# Substitutions in a minibinder against tRNA-(guanine-N1)-methyltransferase

The target is a protein annotated as tRNA-(guanine-N1)-methyltransferase, possibly a single domain of it.

Target sequence: MWLDIGEINDIPRRGARCVNTPRGKIGVFRTQDDRIFAIEDHCPHKGGPLTQGIVHGASVTCPLHNWVISLETGKATGADEGSVPTIPVRVTEGRIEIALGEALVAAE

The site consists mostly of strands and loops. It includes the target's hydrophobic Ile54, Pro63 and Val68, polar His56, Thr61 and Thr77, and charged Arg14 and Asp80. The binder is a helical protein of 82 residues that meets the site with its first two helices.

Starting binder: SKEEELNILRFKLQRLLVEVLYEVASEKEVDEFPEKFAKASLKEQLKIAKKILKKVKEEGKKVSDELIKETKEVIKELEKLQ

The predicted pose of the binder on its target:
């Protein structure tokens, strides 16, 4: 149910890590204030690698075409349209776990 | 293509400016900068970048000479592609 993907300190603040899973590539993001988010690692525009983007607040700027995606919702912002599935994440004693069977928005 | 080269350079400029802002701006300003910058036109991005570098110089902030030089080089490359 919950997959342990490592320690929070493996991800620098305003950084990300790409994790290969049976469900595909998942990006795990750490904000400046130590919030952790997980979304599928492909920009809704043309599949750019969001984990190589610029993390700011609770958002990430994709490196290919500078789309800004909310880490909270997976939705593109502004005039851009599109979304990526978000993945439930929890941090326990410095370990990050993601719920591969419990992605909230991906099923529908 | 020219459009792809522009997008790569604009993203690189944004990353460099975030690094500069880490040295000279508040945490809130750094967090809010990338979205505003990413939504701006190329002309506005270049104006913003030059203003940041001017303010760093005028305020005597301790920012790496290499970071400043690299940022100026990217600005120059973007101006060539305008």
């Amino acid at each position: 149910m919950w997959l342990d993907i490592g320690e929070i300190n493996d991800i620098p603040r305003r950084g990300a890590r790409c994790v290969n899973t049976p469900r595909g590539k998942i990006g795990v993001f750490r904000t400046q204030d130590d919030r952790i988010f997980a979304i599928e690692d492909h920009c809704p525009h043309k599949g750019g690698p969001l984990t190589q983007g610029i993390v700011h607040g609770a958002s990430v700027t994709c490196p290919l075409h500078n789309w800004v995606i909310s880490l909270e919702t997976g939705k593109a912002t502004g005039a851009d349209e599109g979304s990526v599935p978000t993945i439930p994440v929890r941090v326990t004693e410095g370990r990050i776990e993601i719920a591969l069977g419990e992605a909230l928005v991906a099923a529908e | 293509s020219k459009e792809e080269e522009l997008n790569i350079l604009r993203f690189k400029l944004q990353r460099l400016l975030v690094e500069v802002l880490y040295e000279v701006a508040s945490e809130k300003e750094v967090d809010e900068f990338p979205e505003k910058f990413a939504k701006a036109s190329l002309k506005e991005q270049l104006k913003i970048a030059k203003k940041i570098l001017k303010k760093v110089k005028e305020e005597g902030k301790k920012v790496s000479d290499e970071l400043i030089k690299e940022t100026k080089e990217v600005i120059k490359e973007l101006e060539k592609l305008q």

Each trial makes one substitution in the parent sequence, the best design so far. All structures and binding effects are computed, not measured.

## Trial 1: E27D

Binder Glu27, on helix 2, only grazes target Gln32. What does shortening it to aspartate do?

Result: Predicted binding is greatly improved, and E27D joins the parent sequence. Asp27 packs against Gln32 and forms a salt bridge and a backbone hydrogen bond with target Arg14, while binder Asp31 gains contact with target His56. The shorter side chain probably holds its charge where the arginine can meet it.

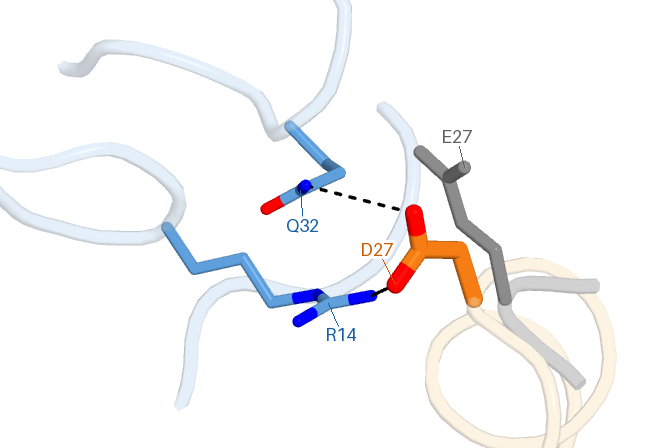
E27D beside target Arg14 and Gln32, with the old side chain gray, the new one orange and target residues blue. Throughout, dashed lines are the polar contacts of just the one model drawn; some don't hold up in repeat predictions, and the text doesn't count them.

## Trial 2: E35Q

Binder Glu35, on helix 2, packs against target Val68 and hydrogen-bonds to Thr77. Does its charge matter?

Result: The neutral amide comes out far behind in the prediction. Gln35 keeps both contacts, but binder Asp27 loses its bonds to target Arg14, and binder Gln14 its hydrogen bond to target Thr61. The charge may help set the overall pose, though the local contacts do not explain how.

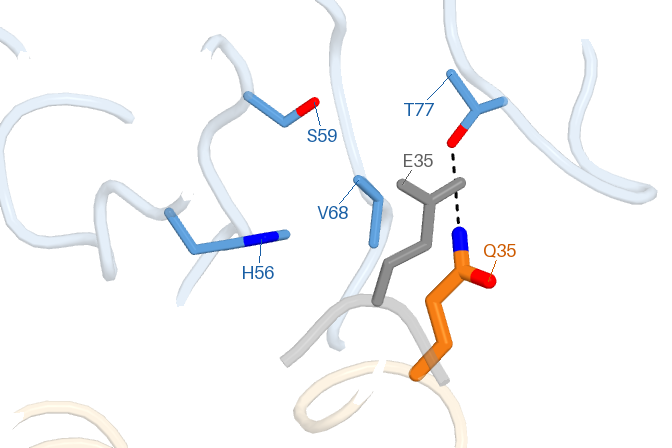
E35Q with target His56, Ser59, Val68 and Thr77.

## Trial 3: D27N

Binder Asp27 pairs with target Arg14 and rests against Gln32. How does asparagine, similar in size but uncharged, compare?

Result: This variant is less likely to bind, by the model. Asn27 keeps the backbone bond and the packing, but an ordinary hydrogen bond replaces the salt bridge, which may be a cost in this parent sequence.

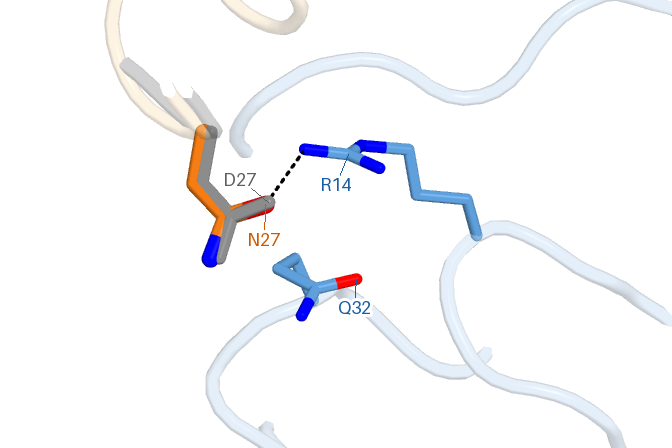
D27N with target Arg14 and Gln32.

## Trial 4: P34V

Binder Pro34, on helix 2, lies against target His56. What happens with a branched valine?

Result: Predicted binding is sharply reduced. Val34 touches His56 and also target Ile54, as does binder Val18. However, binder Gln14 loses its bond to target Thr61, and binder Asp31 its salt bridge to target Arg14 and its packing on Gly57. Replacing the rigid ring may shift how the helices sit.

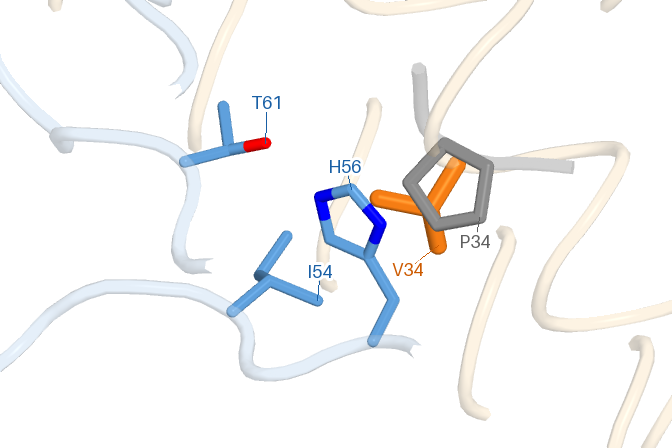
P34V with target Ile54, His56 and Thr61.

## Trial 5: R10F

Binder Arg10, on helix 1, has only a glancing contact with target Asn66. What would an aromatic ring do here?

Result: R10F is predicted to impair binding severely, and the model finds no reliable placement for the binder. So faint an original contact does not explain the loss.

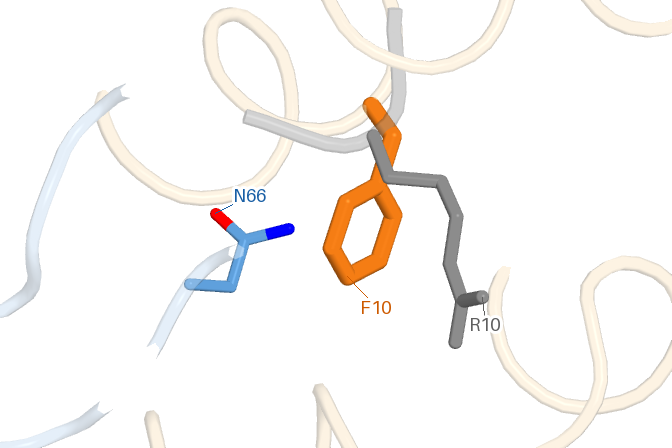
R10F with target Asn66.

## Trial 6: N7Y

Binder Asn7, on helix 1, brushes the target loop at Leu64 and His65, along with Asn66. What does the larger tyrosine change?

Result: Predicted binding is essentially unchanged, so Asn7 stays. Tyr7 packs against His65, suggesting that this edge has room for a ring but gains little from one.

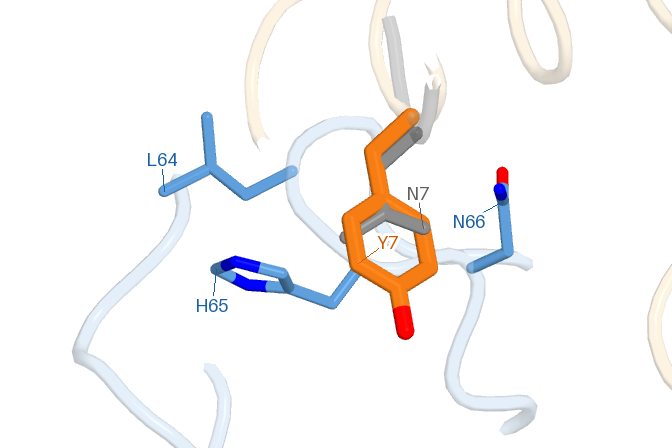
N7Y with target Leu64, His65 and Asn66.

## Trial 7: P34Y

How does tyrosine fare in place of binder Pro34, which contacts target His56?

Result: It falls far behind in the prediction, with no dependable bound arrangement. Tyrosine may be too large for the space, and like valine it gives up proline's backbone constraint.

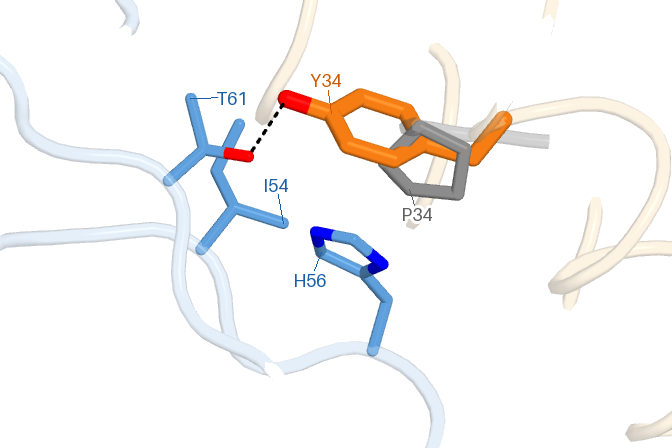
P34Y with target Ile54, His56 and Thr61.

## Trial 8: Q14R

Binder Gln14, on helix 1, packs against target Ile54 and Thr61 and hydrogen-bonds to the threonine. What is the effect of a longer, positively charged arginine?

Result: The design is much less likely to bind, by the model, and its position on the target becomes uncertain. Arginine probably cannot reproduce the amide's fit beside Thr61.

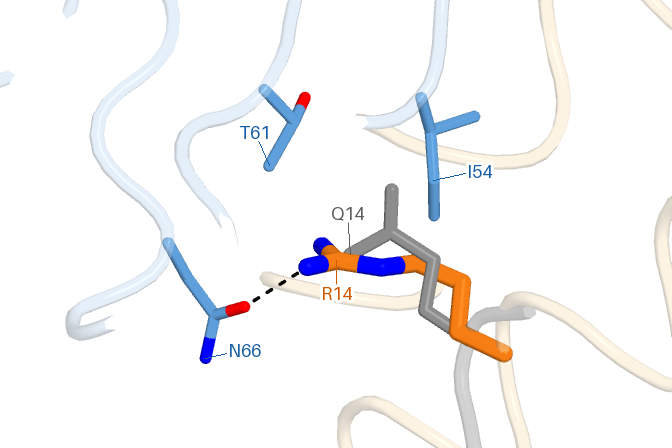
Q14R with target Ile54, Thr61 and Asn66.

## Trial 9: P34A

What if binder Pro34, next to target His56, becomes the smaller alanine?

Result: Predicted binding is reduced, though less than with valine or tyrosine. Ala34 still touches His56, but binder Asp27 loses its hold on target Arg14 and Gln32. Binder Val18, Glu19 and Tyr22 make new contacts with target Ile54, Arg14 and Gly57, respectively, without making up the loss. Together, the variants suggest that both compactness and proline's geometry matter.

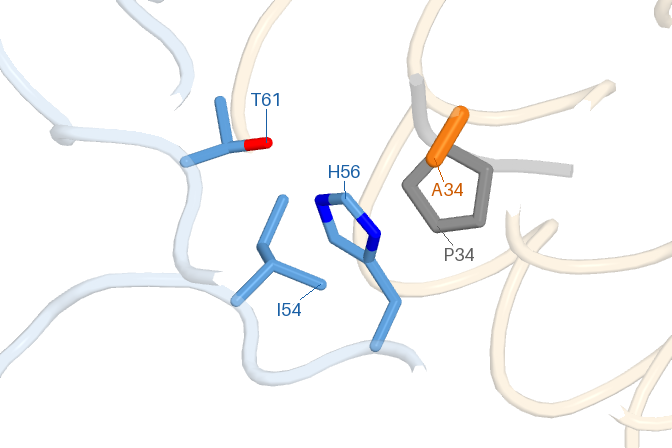
P34A with target Ile54, His56 and Thr61.

## Trial 10: V30L

Binder Val30, on helix 2, packs against target Arg14. Does a longer hydrophobic side chain make a difference?

Result: The two come out about level in the prediction, and valine is retained. Leu30 also packs on Arg14, while binder Tyr22 loses contact with that arginine and binder Asp31 with target His56. Either side chain seems adequate here.

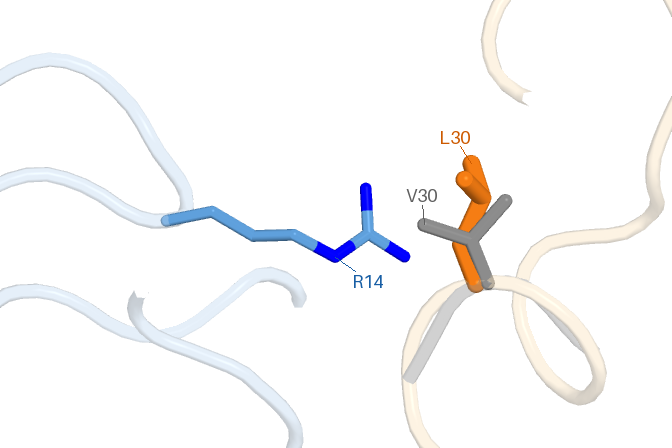
V30L with target Arg14.

## Trial 11: F11Y

Binder Phe11, on helix 1, nestles among target Gly53, Ile54, Thr61, Cys62 and Pro63. What follows from adding a hydroxyl to its ring?

Result: F11Y is predicted to impair binding greatly, leaving no convincing model of the complex. This snug, largely nonpolar pocket probably lacks the room or the hydrogen-bond partner that the hydroxyl needs.

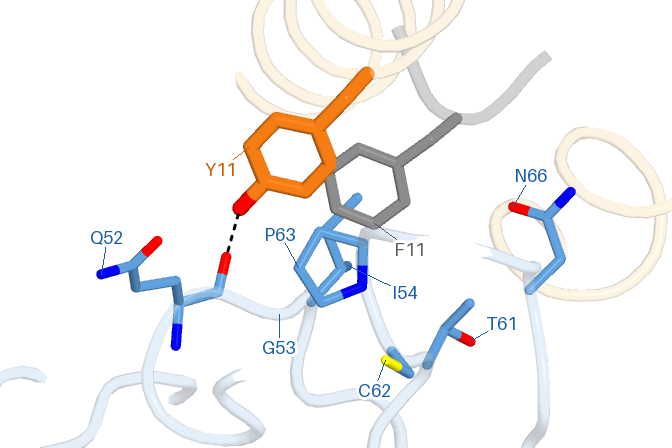
F11Y with target Gly53, Ile54, Thr61, Cys62 and Pro63.

## Trial 12: Q14H

Binder Gln14 touches target Ile54 and hydrogen-bonds to Thr61. How does histidine, another polar residue, compare?

Result: Predicted binding drops steeply. His14 keeps the Ile54 contact but loses both packing and bonding with Thr61. As with arginine, the likely problem is the loss of glutamine's particular reach and shape.

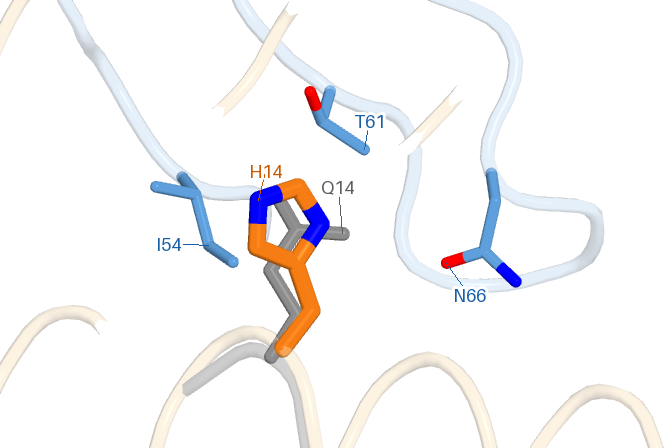
Q14H with target Ile54, Thr61 and Asn66.

## Trial 13: K39H

Binder Lys39, on helix 2, bonds to target Thr77 and Asp80 in the starting design, but in the parent sequence it only packs against Val68. What does histidine do in its place?

Result: Predicted binding is improved, and K39H is carried forward. His39 packs against both Val68 and target Gly78. A compact ring may fit against this loop better than a long, flexible chain.

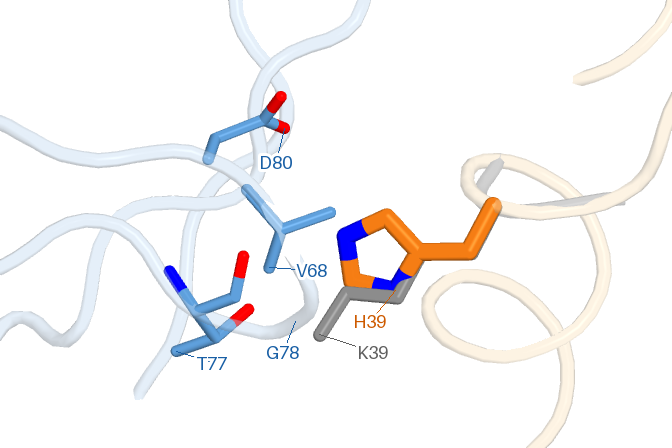
K39H with target Val68, Thr77, Gly78 and Asp80.

## Trial 14: D27N

Binder Asp27 still pairs with target Arg14 and touches Gln32. How does asparagine fare now that the parent sequence contains His39?

Result: This time predicted binding is about the same, and Asp27 stays. Asn27 makes the same contacts as in trial 3, so they do not explain the different outcome. Short length may matter more consistently here than charge.

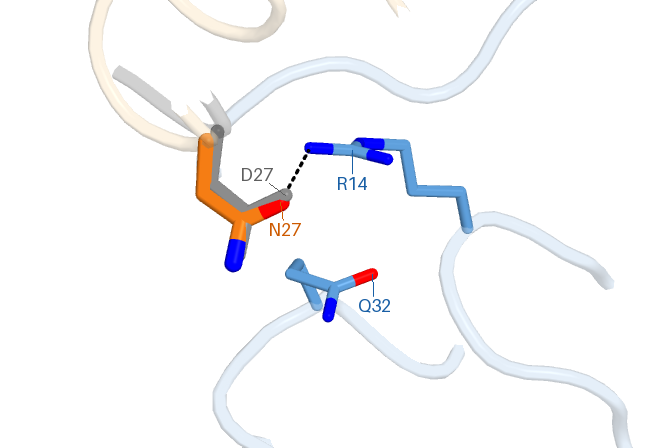
D27N with target Arg14 and Gln32.

## Trial 15: A38D

Binder Ala38, on helix 2, lightly touches target Thr61, Asn66 and Val68. What happens when it becomes aspartate?

Result: The variant is far less likely to bind, by the model, which cannot place it with confidence. A carboxylate may crowd this spot, be cut off from water, or be repelled by target Asp80.

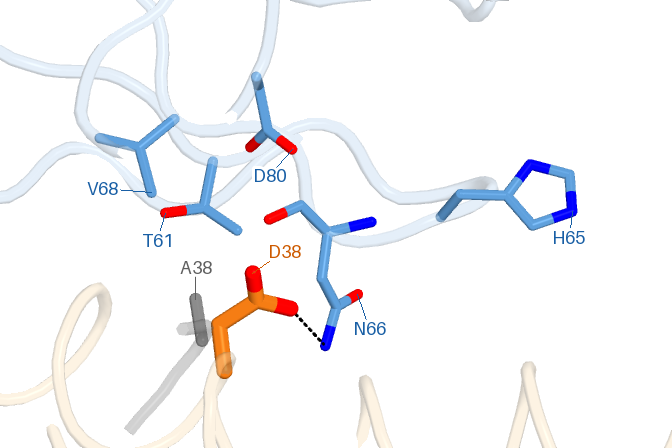
A38D with target Thr61, Asn66, Val68 and Asp80.

## Trial 16: D65E

Binder Asp65, on helix 4, has no lasting contact with the target. Does lengthening it to glutamate matter?

Result: Predicted binding is effectively unchanged, and the substitution is not kept. Glu65 also stays clear of the target, which probably explains the indifference.

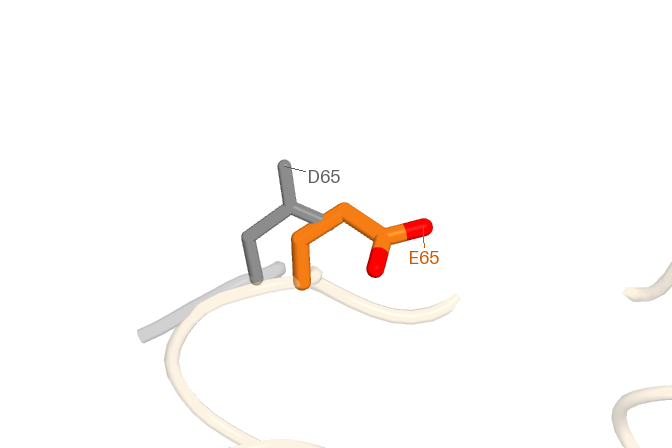
D65E, with no target residue close enough to be drawn.

## Trial 17: H39R

Binder His39 rests on target Val68 and Gly78. How does arginine behave at this position?

Result: It comes out far behind in the prediction. Arg39 hydrogen-bonds to target Thr77 but gives up the packing on Val68 and Gly78. Since histidine also outperforms lysine, close fit seems to count for more than a long, positive side chain.

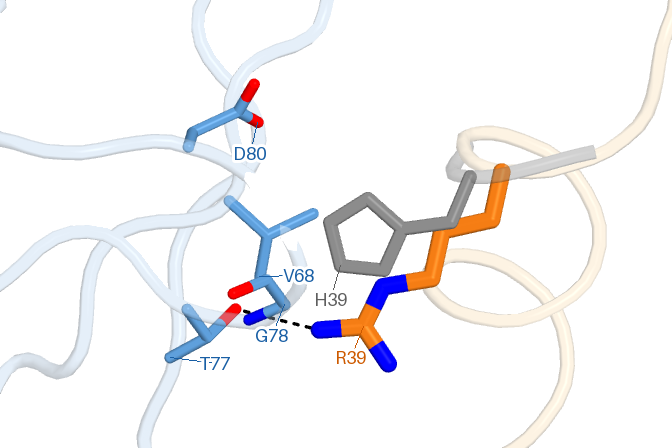
H39R with target Val68, Thr77, Gly78 and Asp80.

## Trial 18: Y22L

Binder Tyr22, on helix 1, packs against target Arg14, without the hydrogen bond it makes in the starting design. What does a smaller, aliphatic leucine do?

Result: Y22L is predicted to improve binding and enters the parent sequence. Leu22 hardly reaches Arg14, so its contacts do not explain the gain. Removing the ring may leave the arginine freer to pair with the acidic residues of binder helix 2.

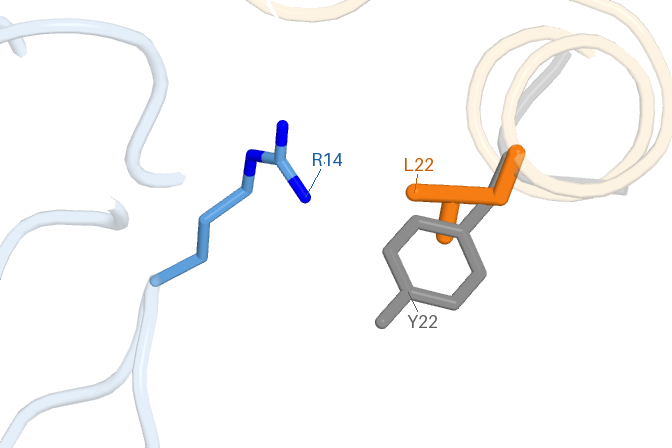
Y22L with target Arg14.

## The final design

The best design is Y22L+E27D+K39H, which is much more likely to bind than the starting design, by the model, and has a confidently predicted interface.

Final binder: SKEEELNILRFKLQRLLVEVLLEVASDKEVDEFPEKFAHASLKEQLKIAKKILKKVKEEGKKVSDELIKETKEVIKELEKLQ

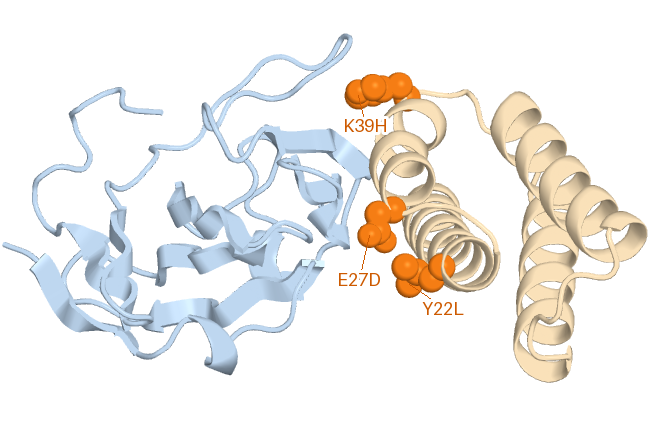
The whole final complex, with the target pale blue, the binder pale orange and the side chains that differ from the start as orange spheres.

## What does this target want from a binder?

On binder helix 1, the predictions favor phenylalanine at 11, in the pocket by target Ile54 and Pro63, and glutamine at 14, bonded to target Thr61. Binder Arg15 bonds to the backbone of target Gln52 and Gly53, although no trial tests it.

Around target Arg14, they favor a short side chain at binder position 27, with aspartate the safest choice, and leucine over tyrosine at 22. Valine and leucine both serve at 30, and binder Asp31, also untested, forms a salt bridge with the arginine. Further along helix 2, the preferences are proline at 34 against target His56, glutamate at 35 by target Val68 and Thr77, a small alanine at 38, and histidine at 39 against target Val68 and Gly78.

The predictions argue against a hydroxyl on the ring at binder position 11, arginine or histidine at 14, replacing Pro34, neutralizing Glu35, an acid at 38, arginine at 39 and phenylalanine at 10. A new contact alone is a poor guide, since several variants gain one while losing others.